Interviewer: The target is a thioredoxin family protein from Chloroflexota: MHLPPPLFDPEREPVADVRAAFERAILDQKNVLIELGGDWCIWCHRLERFIRSHPELLYLRSFGFVHVKVHVEQDETDNDFIQRLPGFDGIPHFFVYQATGELLHSQDTELLEEGESYNYEKVWTFLATWGHATTGLH

The starting nanobody is: QVQLQESGGGLVQPGGSLRLSCAASGSRISDYFLGWYRQAPGKQRELVAAIQSGGETGLADSVKGRFTISRDNAKNTVYLQMNSLKPEDTAVYYCTARPLFSPVTYWGQGTQVTVSS

Co-folded model of the target and the binder:
């Protein structure tokens, strides 16, 4: 019996996933996009559906970043990993990091909403603005 | 929390080599982002090399093929091997360390490298 993989896998180790993303980011000369969310979260599913239904947005996310999805428990806020992150008010939430570990941007995704979905131009602008990393390193 | 001390700078002729060391104390740096910056007189500080906690490295175009960054976690030390040095490499070199998710980058006091006939 095979269950479909979760959008945000609670059985993954988030510190290891994030460190691997930074290794990949320096190789690929990209920023790291950390998305906090959970399969219990309707807005996380709405955001994923929205991006996947718009080819340019999916392209901007997929090729502009090393993208990491990190599971956040619905009823637990004292997770050791979550406590190490910068503050955030809700999920889904985006952190954009430079490959050298500097926080470049923290995005409250509520600000990208339109109705019961998302605003195309706001999401496009976020992805396009932060999806161009230049450390000058190769 | 962590203190960084560079060493190994000096005066060298063009084409020569130097190895910079950066010893860290106060905390283990095995999980830190580590790097080297340099600043020439009248110029802005620039990132020269970086090494990730898992060992992947990056180098600025101006030094690619001539410089190598490495780390020795057992000695709590990061190195910059500089070969085929040119006068334009003349600068103060700074070691940096940043813990994962930290808003703070720690800086050493710098070591002078002078490449001159």
């Amino acid at each position: 019996m095979h269950l479909p993989p979760p959008l945000f896998d609670p059985e993954r180790e988030p510190v290891a996933d994030v460190r691997a993303a930074f290794e990949r980011a320096i190789l690929d000369q990209k920023n790291v996009l950390i998305e906090l969310g959970g399969d219990w979260c309707i807005w996380c599913h709405r955001l994923e559906r929205f991006i996947r239904s718009h080819p340019e947005l999916l392209y901007l996310r997929s090729f502009g970043f090393v993208h990491v999805k990190v599971h956040v428990e619905q009823d637990e806020t004292d997770n050791d990993f979550i406590q190490r992150l910068p503050g955030f008010d809700g999920i889904p939430h985006f952190f954009v990091y430079q490959a050298t570990g500097e926080l470049l941007h923290s995005q409250d995704t509520e600000l990208l909403e339109e109705g019961e979905s998302y605003n195309y131009e706001k999401v496009w602008t976020f992805l396009a603005t932060w999806g161009h990393a230049t450390t000058g390193l190769h | 929390q962590v203190q960084l001390q560079e060493s190994g700078g000096g005066l060298v002729q063009p084409g020569g080599s130097l190895r910079l060391s950066c010893a860290a104390s106060g905390s283990r740096i095995s999980d830190y982002f580590l790097g080297w910056y340099r600043q020439a007189p009248g110029k802005q500080r620039e990132l020269v090399a970086a090494i990730q906690s898992g060992g992947e490295t990056g180098l600025a175009d101006s030094v690619k093929g001539r410089f190598t960054i490495s780390r020795d976690n057992a000695k709590n030390t990061v190195y910059l091997q500089m070969n085929s040095l040119k006068p334009e490499d003349t600068a103060v070199y700074y070691c940096t360390a940043r813990p994962l998710f930290s808003p703070v980058t720690y800086w050493g006091q710098g070591t002078q490298v002078t490449v001159s006939s």

How does it sit?

Designer: All structures and binding changes here are computed, not measured in a lab. Numbering runs sequentially along each chain. In CDR3, F101 nestles among target V18, I34, F81, R84, L85 and Y97. In CDR1, D31 forms a salt bridge with target R19. CDR2 lies along the target helix carrying F22, E23 and I26, while framework L47 and D61 meet target L137 and H138.

Interviewer: In CDR2, A50 grazes target I26, T100 and L137, and S53's backbone hydrogen-bonds to target E23. Your verdict on A50H with S53M: tighter, looser or the same?

Designer: Far looser, by prediction. No reliable pose emerges, so contacts can't tell us which edit is responsible.

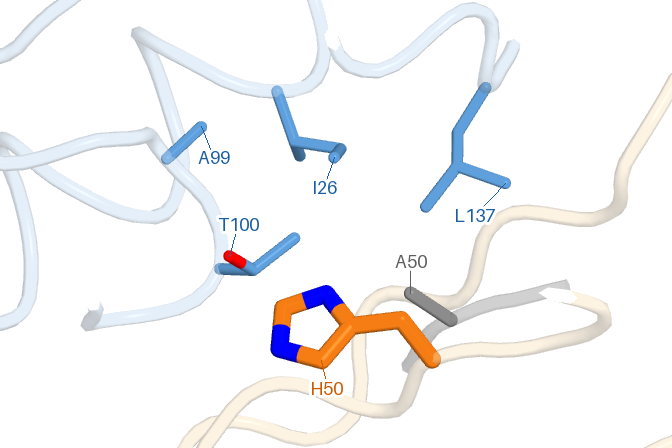
A50H beside target I26, T100 and L137, with the old side chain gray, the new orange and target residues blue. Here and below, any dashes link polar atoms that lie close in one sampled model; the text follows the consensus of the predictions, so the two can differ.

Interviewer: E56 touches target E23 and L27, and T57 brushes target I26. Would dropping E56G with T57M mean missing a better binder?

Designer: Yes, predicted binding improves, making this the current lead. G56 keeps a backbone hydrogen bond to target E23, while M57 skims target I26 and L27. Removing a negative charge beside E23 plausibly relieves repulsion, though neither edit is isolated.

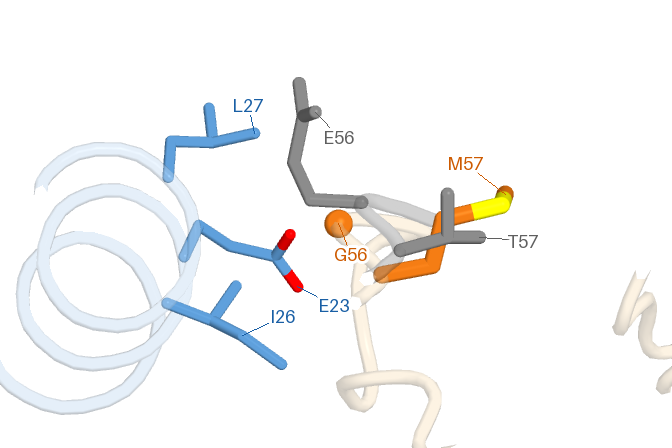
E56G and T57M near target E23, I26 and L27.

Interviewer: The backbones of G54 and G56 both hydrogen-bond to target E23. Explain what G54Y with G56K does.

Designer: It severely impairs modelled binding, leaving no dependable pose. This turn may need glycine's flexibility and small size to approach the helix.

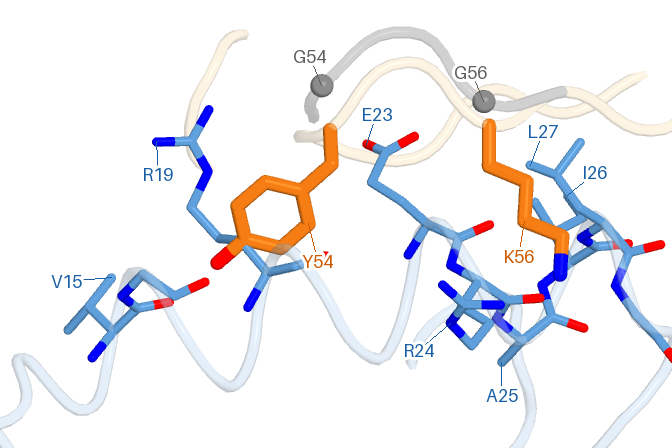
G54Y and G56K overlaid on the earlier pose, near target R19, E23 and L27.

Interviewer: L59 shares a backbone hydrogen bond with target H138, and CDR3's L100 rests on target F22. Does L59W with L100Y weaken or strengthen binding?

Designer: It greatly weakens predicted binding, and placement becomes uncertain. Either larger ring might crowd the interface.

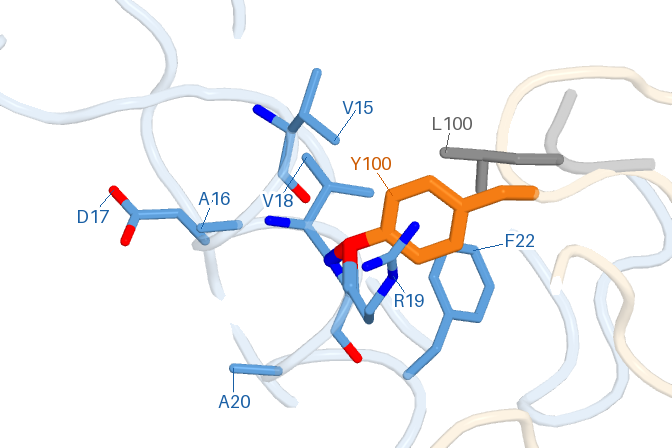
L100Y near target V18, R19 and F22.

Interviewer: Take G54, bonded to target E23, and L100, against target F22. Is G54K with L100I expected to enhance or reduce affinity?

Designer: It's expected to reduce it sharply, with no convincing pose. Losing G54 again coincides with failure, but isoleucine's different branching could also matter.

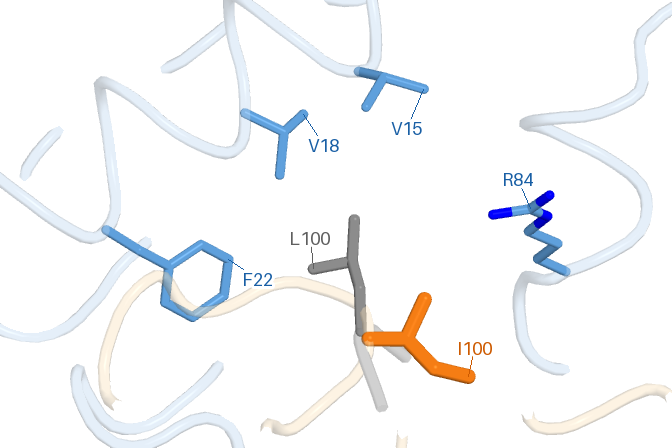
L100I near target V18, F22 and R84.

Interviewer: A50 lightly touches target I26, and F101 fills the pocket around target F81. Is binding diminished in the A50Y, F101V variant?

Designer: Yes, heavily, in the prediction. No pose is trustworthy. Valine may underfill the pocket, tyrosine may overfill its site, or both.

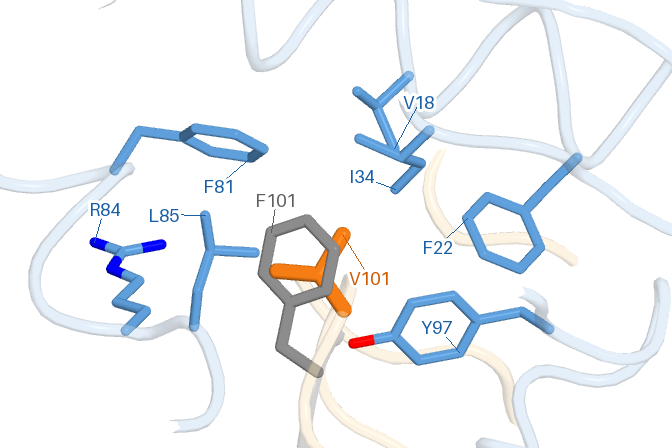
F101V among target V18, I34, F81, L85 and Y97.

Interviewer: CDR1's Y32 has no consistent target contact, and A50 only glancing ones. Your verdict on Y32F with A50M?

Designer: Tighter, as modelled, so both enter the current lead. M50 lies against target I26, A99, T100 and L137. Binder Q52 gains a hydrogen bond to target E23's backbone, while G54 and G56 lose their bonds to that residue. Flexible methionine may fill spare room, but Y32F could contribute too.

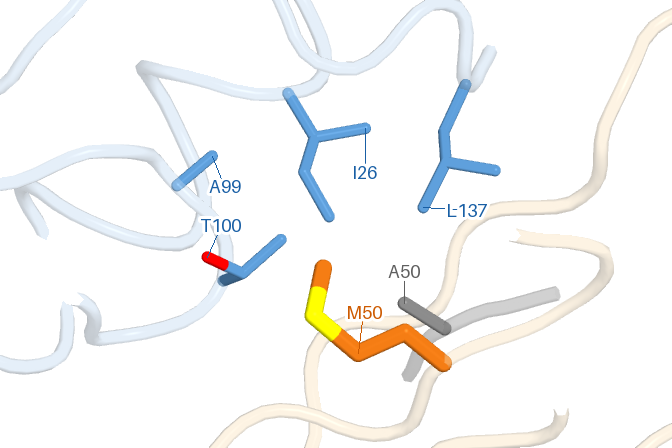
A50M beside target I26, A99, T100 and L137.

Interviewer: F33 contacts target F22, T100 and G101, and Q52 hydrogen-bonds to the backbones of target F22, E23 and A99. Would I miss a better binder by dropping F33D with Q52T?

Designer: No, drop it. Predicted binding collapses, without a credible pose. Aspartate probably suits that nonpolar contact poorly, and threonine may be too short for glutamine's bonds.

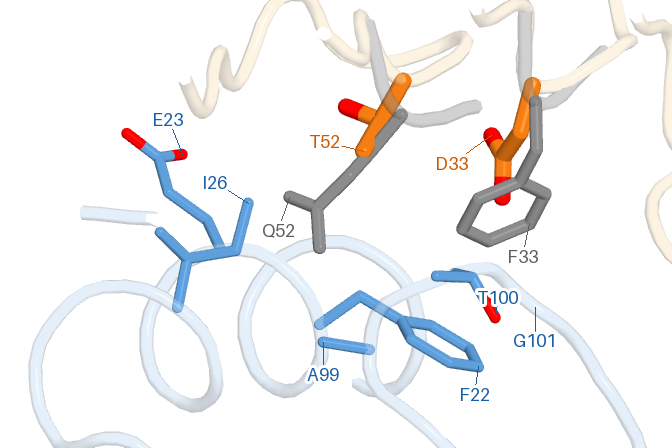
F33D and Q52T placed on the earlier pose, near target F22, E23, A99 and T100.

Interviewer: G58 skims target I26, L137 and H138, and L59 bonds to H138's backbone. What does G58H with L59Q do to binding?

Designer: It badly impairs computed binding. With no reliable pose, I can only suggest that histidine's bulk or the loss of leucine disturbs that backbone pairing.

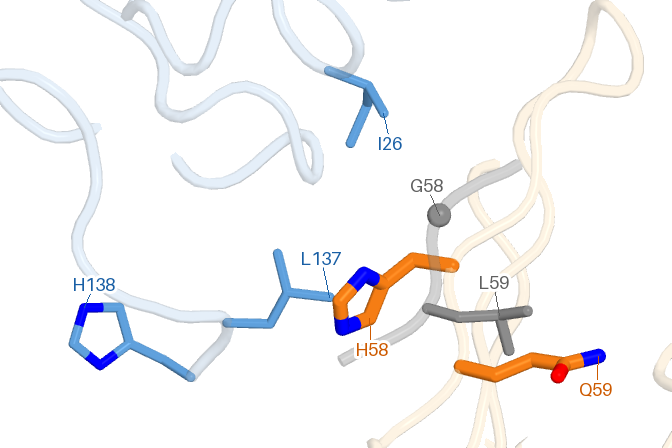
G58H and L59Q near target I26, L137 and H138.

Interviewer: L100 now just brushes target F22 and nearby residues, while F101 occupies its pocket and hydrogen-bonds through its backbone to target Y97. Does L100I with F101T strengthen or weaken binding?

Designer: It's predicted to weaken it drastically, and the pose is unresolved. Small, polar threonine seems ill suited to this largely hydrophobic pocket, although L100I may share the blame.

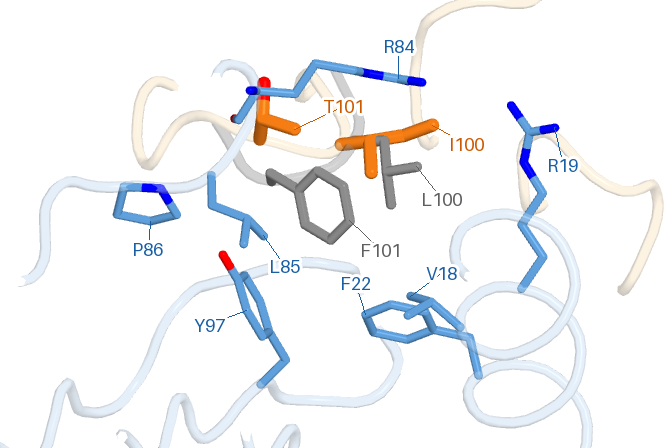
L100I and F101T superimposed on the earlier pose, near target V18, F22, L85 and Y97.

Interviewer: M50 presses against target I26, A99, T100 and L137, while L100 touches lightly. Should M50A with L100Y raise or lower affinity?

Designer: It's expected to lower it. Y100 settles against target R19 and F22, but A50 makes only faint contact, and CDR2's hydrogen bonds rearrange. The contacts don't single out a cause.

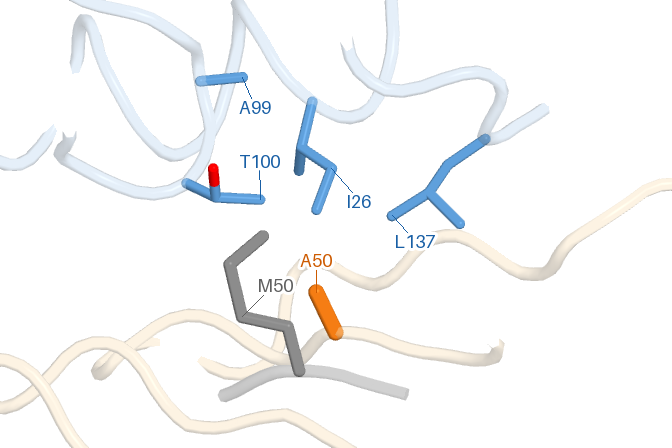
M50A near target I26, A99, T100 and L137.

Interviewer: The current lead retains M50 against that patch, and CDR3's R98 lies against target G101 and E102. Is binding diminished with M50H and R98S?

Designer: Yes, predicted binding falls steeply, with no clear placement. Histidine may fit poorly, and serine gives up arginine's reach and positive charge near acidic target E102.

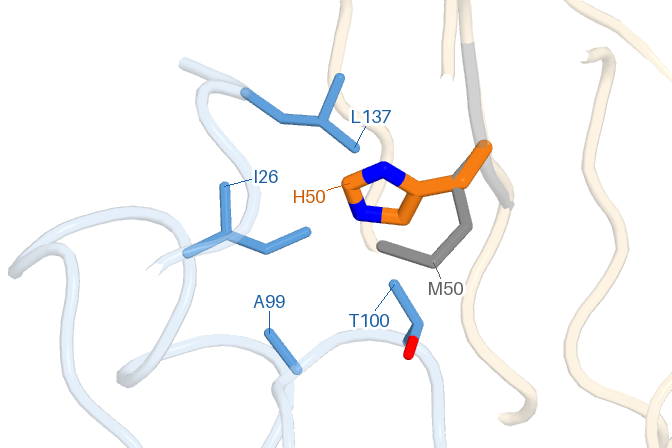
M50H overlaid on the earlier pose, beside target I26, T100 and L137.

Interviewer: M50 and Q52 both touch target I26, and Q52 bonds to target backbone. M50I with Q52M: tighter, looser or the same?

Designer: Looser, by prediction. I50 contacts target I26 and T100, and M52 meets target R19, F22 and E23 without glutamine's hydrogen bonds. Binder L59 and D61 also lose their bonds to target H138. The new packing probably can't repay those losses.

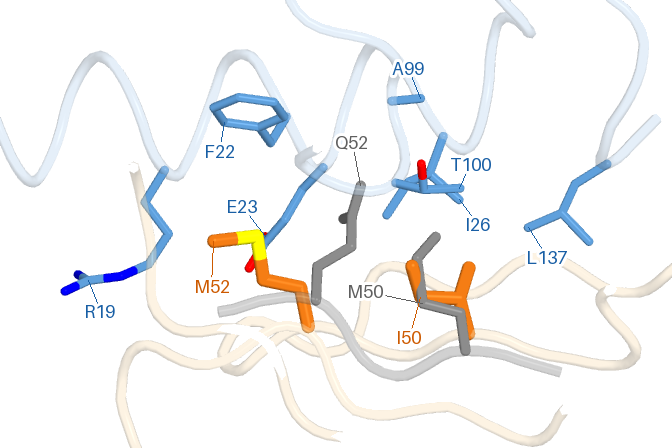
M50I and Q52M near target R19, F22, E23, I26 and T100.

Interviewer: M50 reaches target L137, and L59 pairs with neighbouring H138. Would skipping M50A with L59Y cost me a better binder?

Designer: No, modelled binding is much weaker. A50 merely grazes target L137, and binder Q52 loses its bond to target E23, yet Y59 keeps the backbone pairing. These contacts don't explain so large a drop.

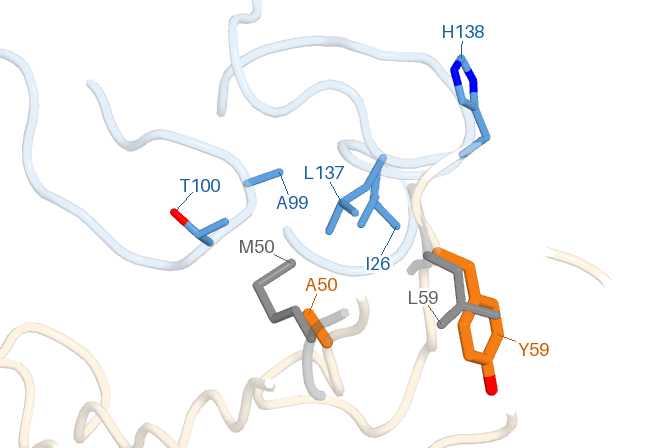
M50A and L59Y near target I26, L137 and H138.

Interviewer: F33 lies against target F22, T100 and G101, and R98 against target G101 and E102. Explain the effect of F33N with R98H.

Designer: It strongly impairs predicted binding, and no settled pose emerges. Both smaller side chains may lose their hold on that target loop.

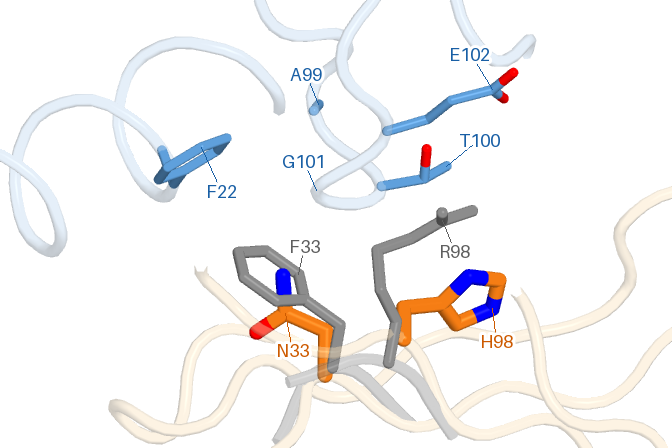
F33N and R98H laid over the earlier pose, near target F22, T100, G101 and E102.

Interviewer: M50 covers the patch around target I26, while CDR3's T105 has no lasting target contact. Does M50A with T105P weaken or strengthen binding?

Designer: It strengthens predicted binding and becomes the current lead. A50 touches lightly, P105 makes no consistent contact, and binder D31 gains packing and a backbone hydrogen bond with target R19. Since the other M50A variants fare worse, proline may help by stiffening CDR3, though it never appears alone.

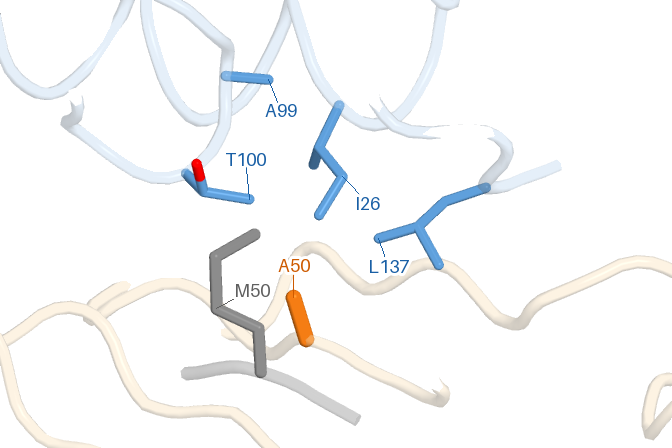
M50A beside target I26, A99, T100 and L137.

Interviewer: Which design is best overall?

Designer: That one, predicted to bind far better than the start. It carries Y32F, E56G, T57M and T105P: QVQLQESGGGLVQPGGSLRLSCAASGSRISDFFLGWYRQAPGKQRELVAAIQSGGGMGLADSVKGRFTISRDNAKNTVYLQMNSLKPEDTAVYYCTARPLFSPVPYWGQGTQVTVSS

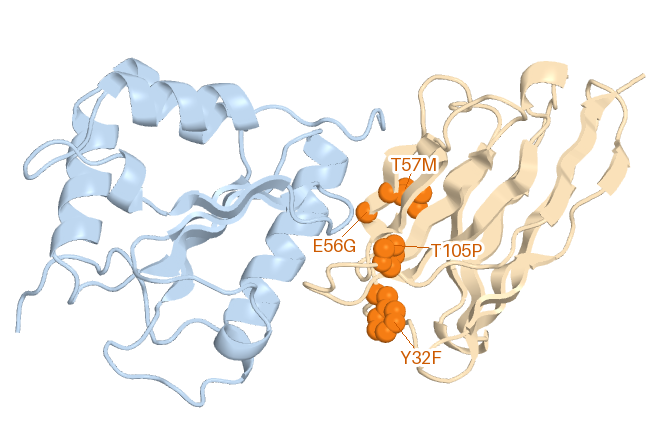
The final complex, with the target pale blue, the binder pale orange and side chains differing from the start as orange spheres.

Interviewer: What does this target want from a binder?

Designer: The predictions favor aromatic F101 in the hydrophobic pocket, nonpolar F33 and L100 against target F22, and Q52's amide bonding to target backbone. They favor complementary charges, with D31 at target R19 and R98 near target E102. Glycines at binder positions 54 to 56 offer backbone hydrogen bonds to target E23, while L47, L59 and D61 hold target L137 and H138. Binder position 50 accepts alanine or methionine.

They disfavor an acid beside target E23, rings at binder positions 50 and 59, bulk in the glycine turn, and smaller replacements for F33 or F101. Because the edits come in pairs, each single-position preference remains an inference.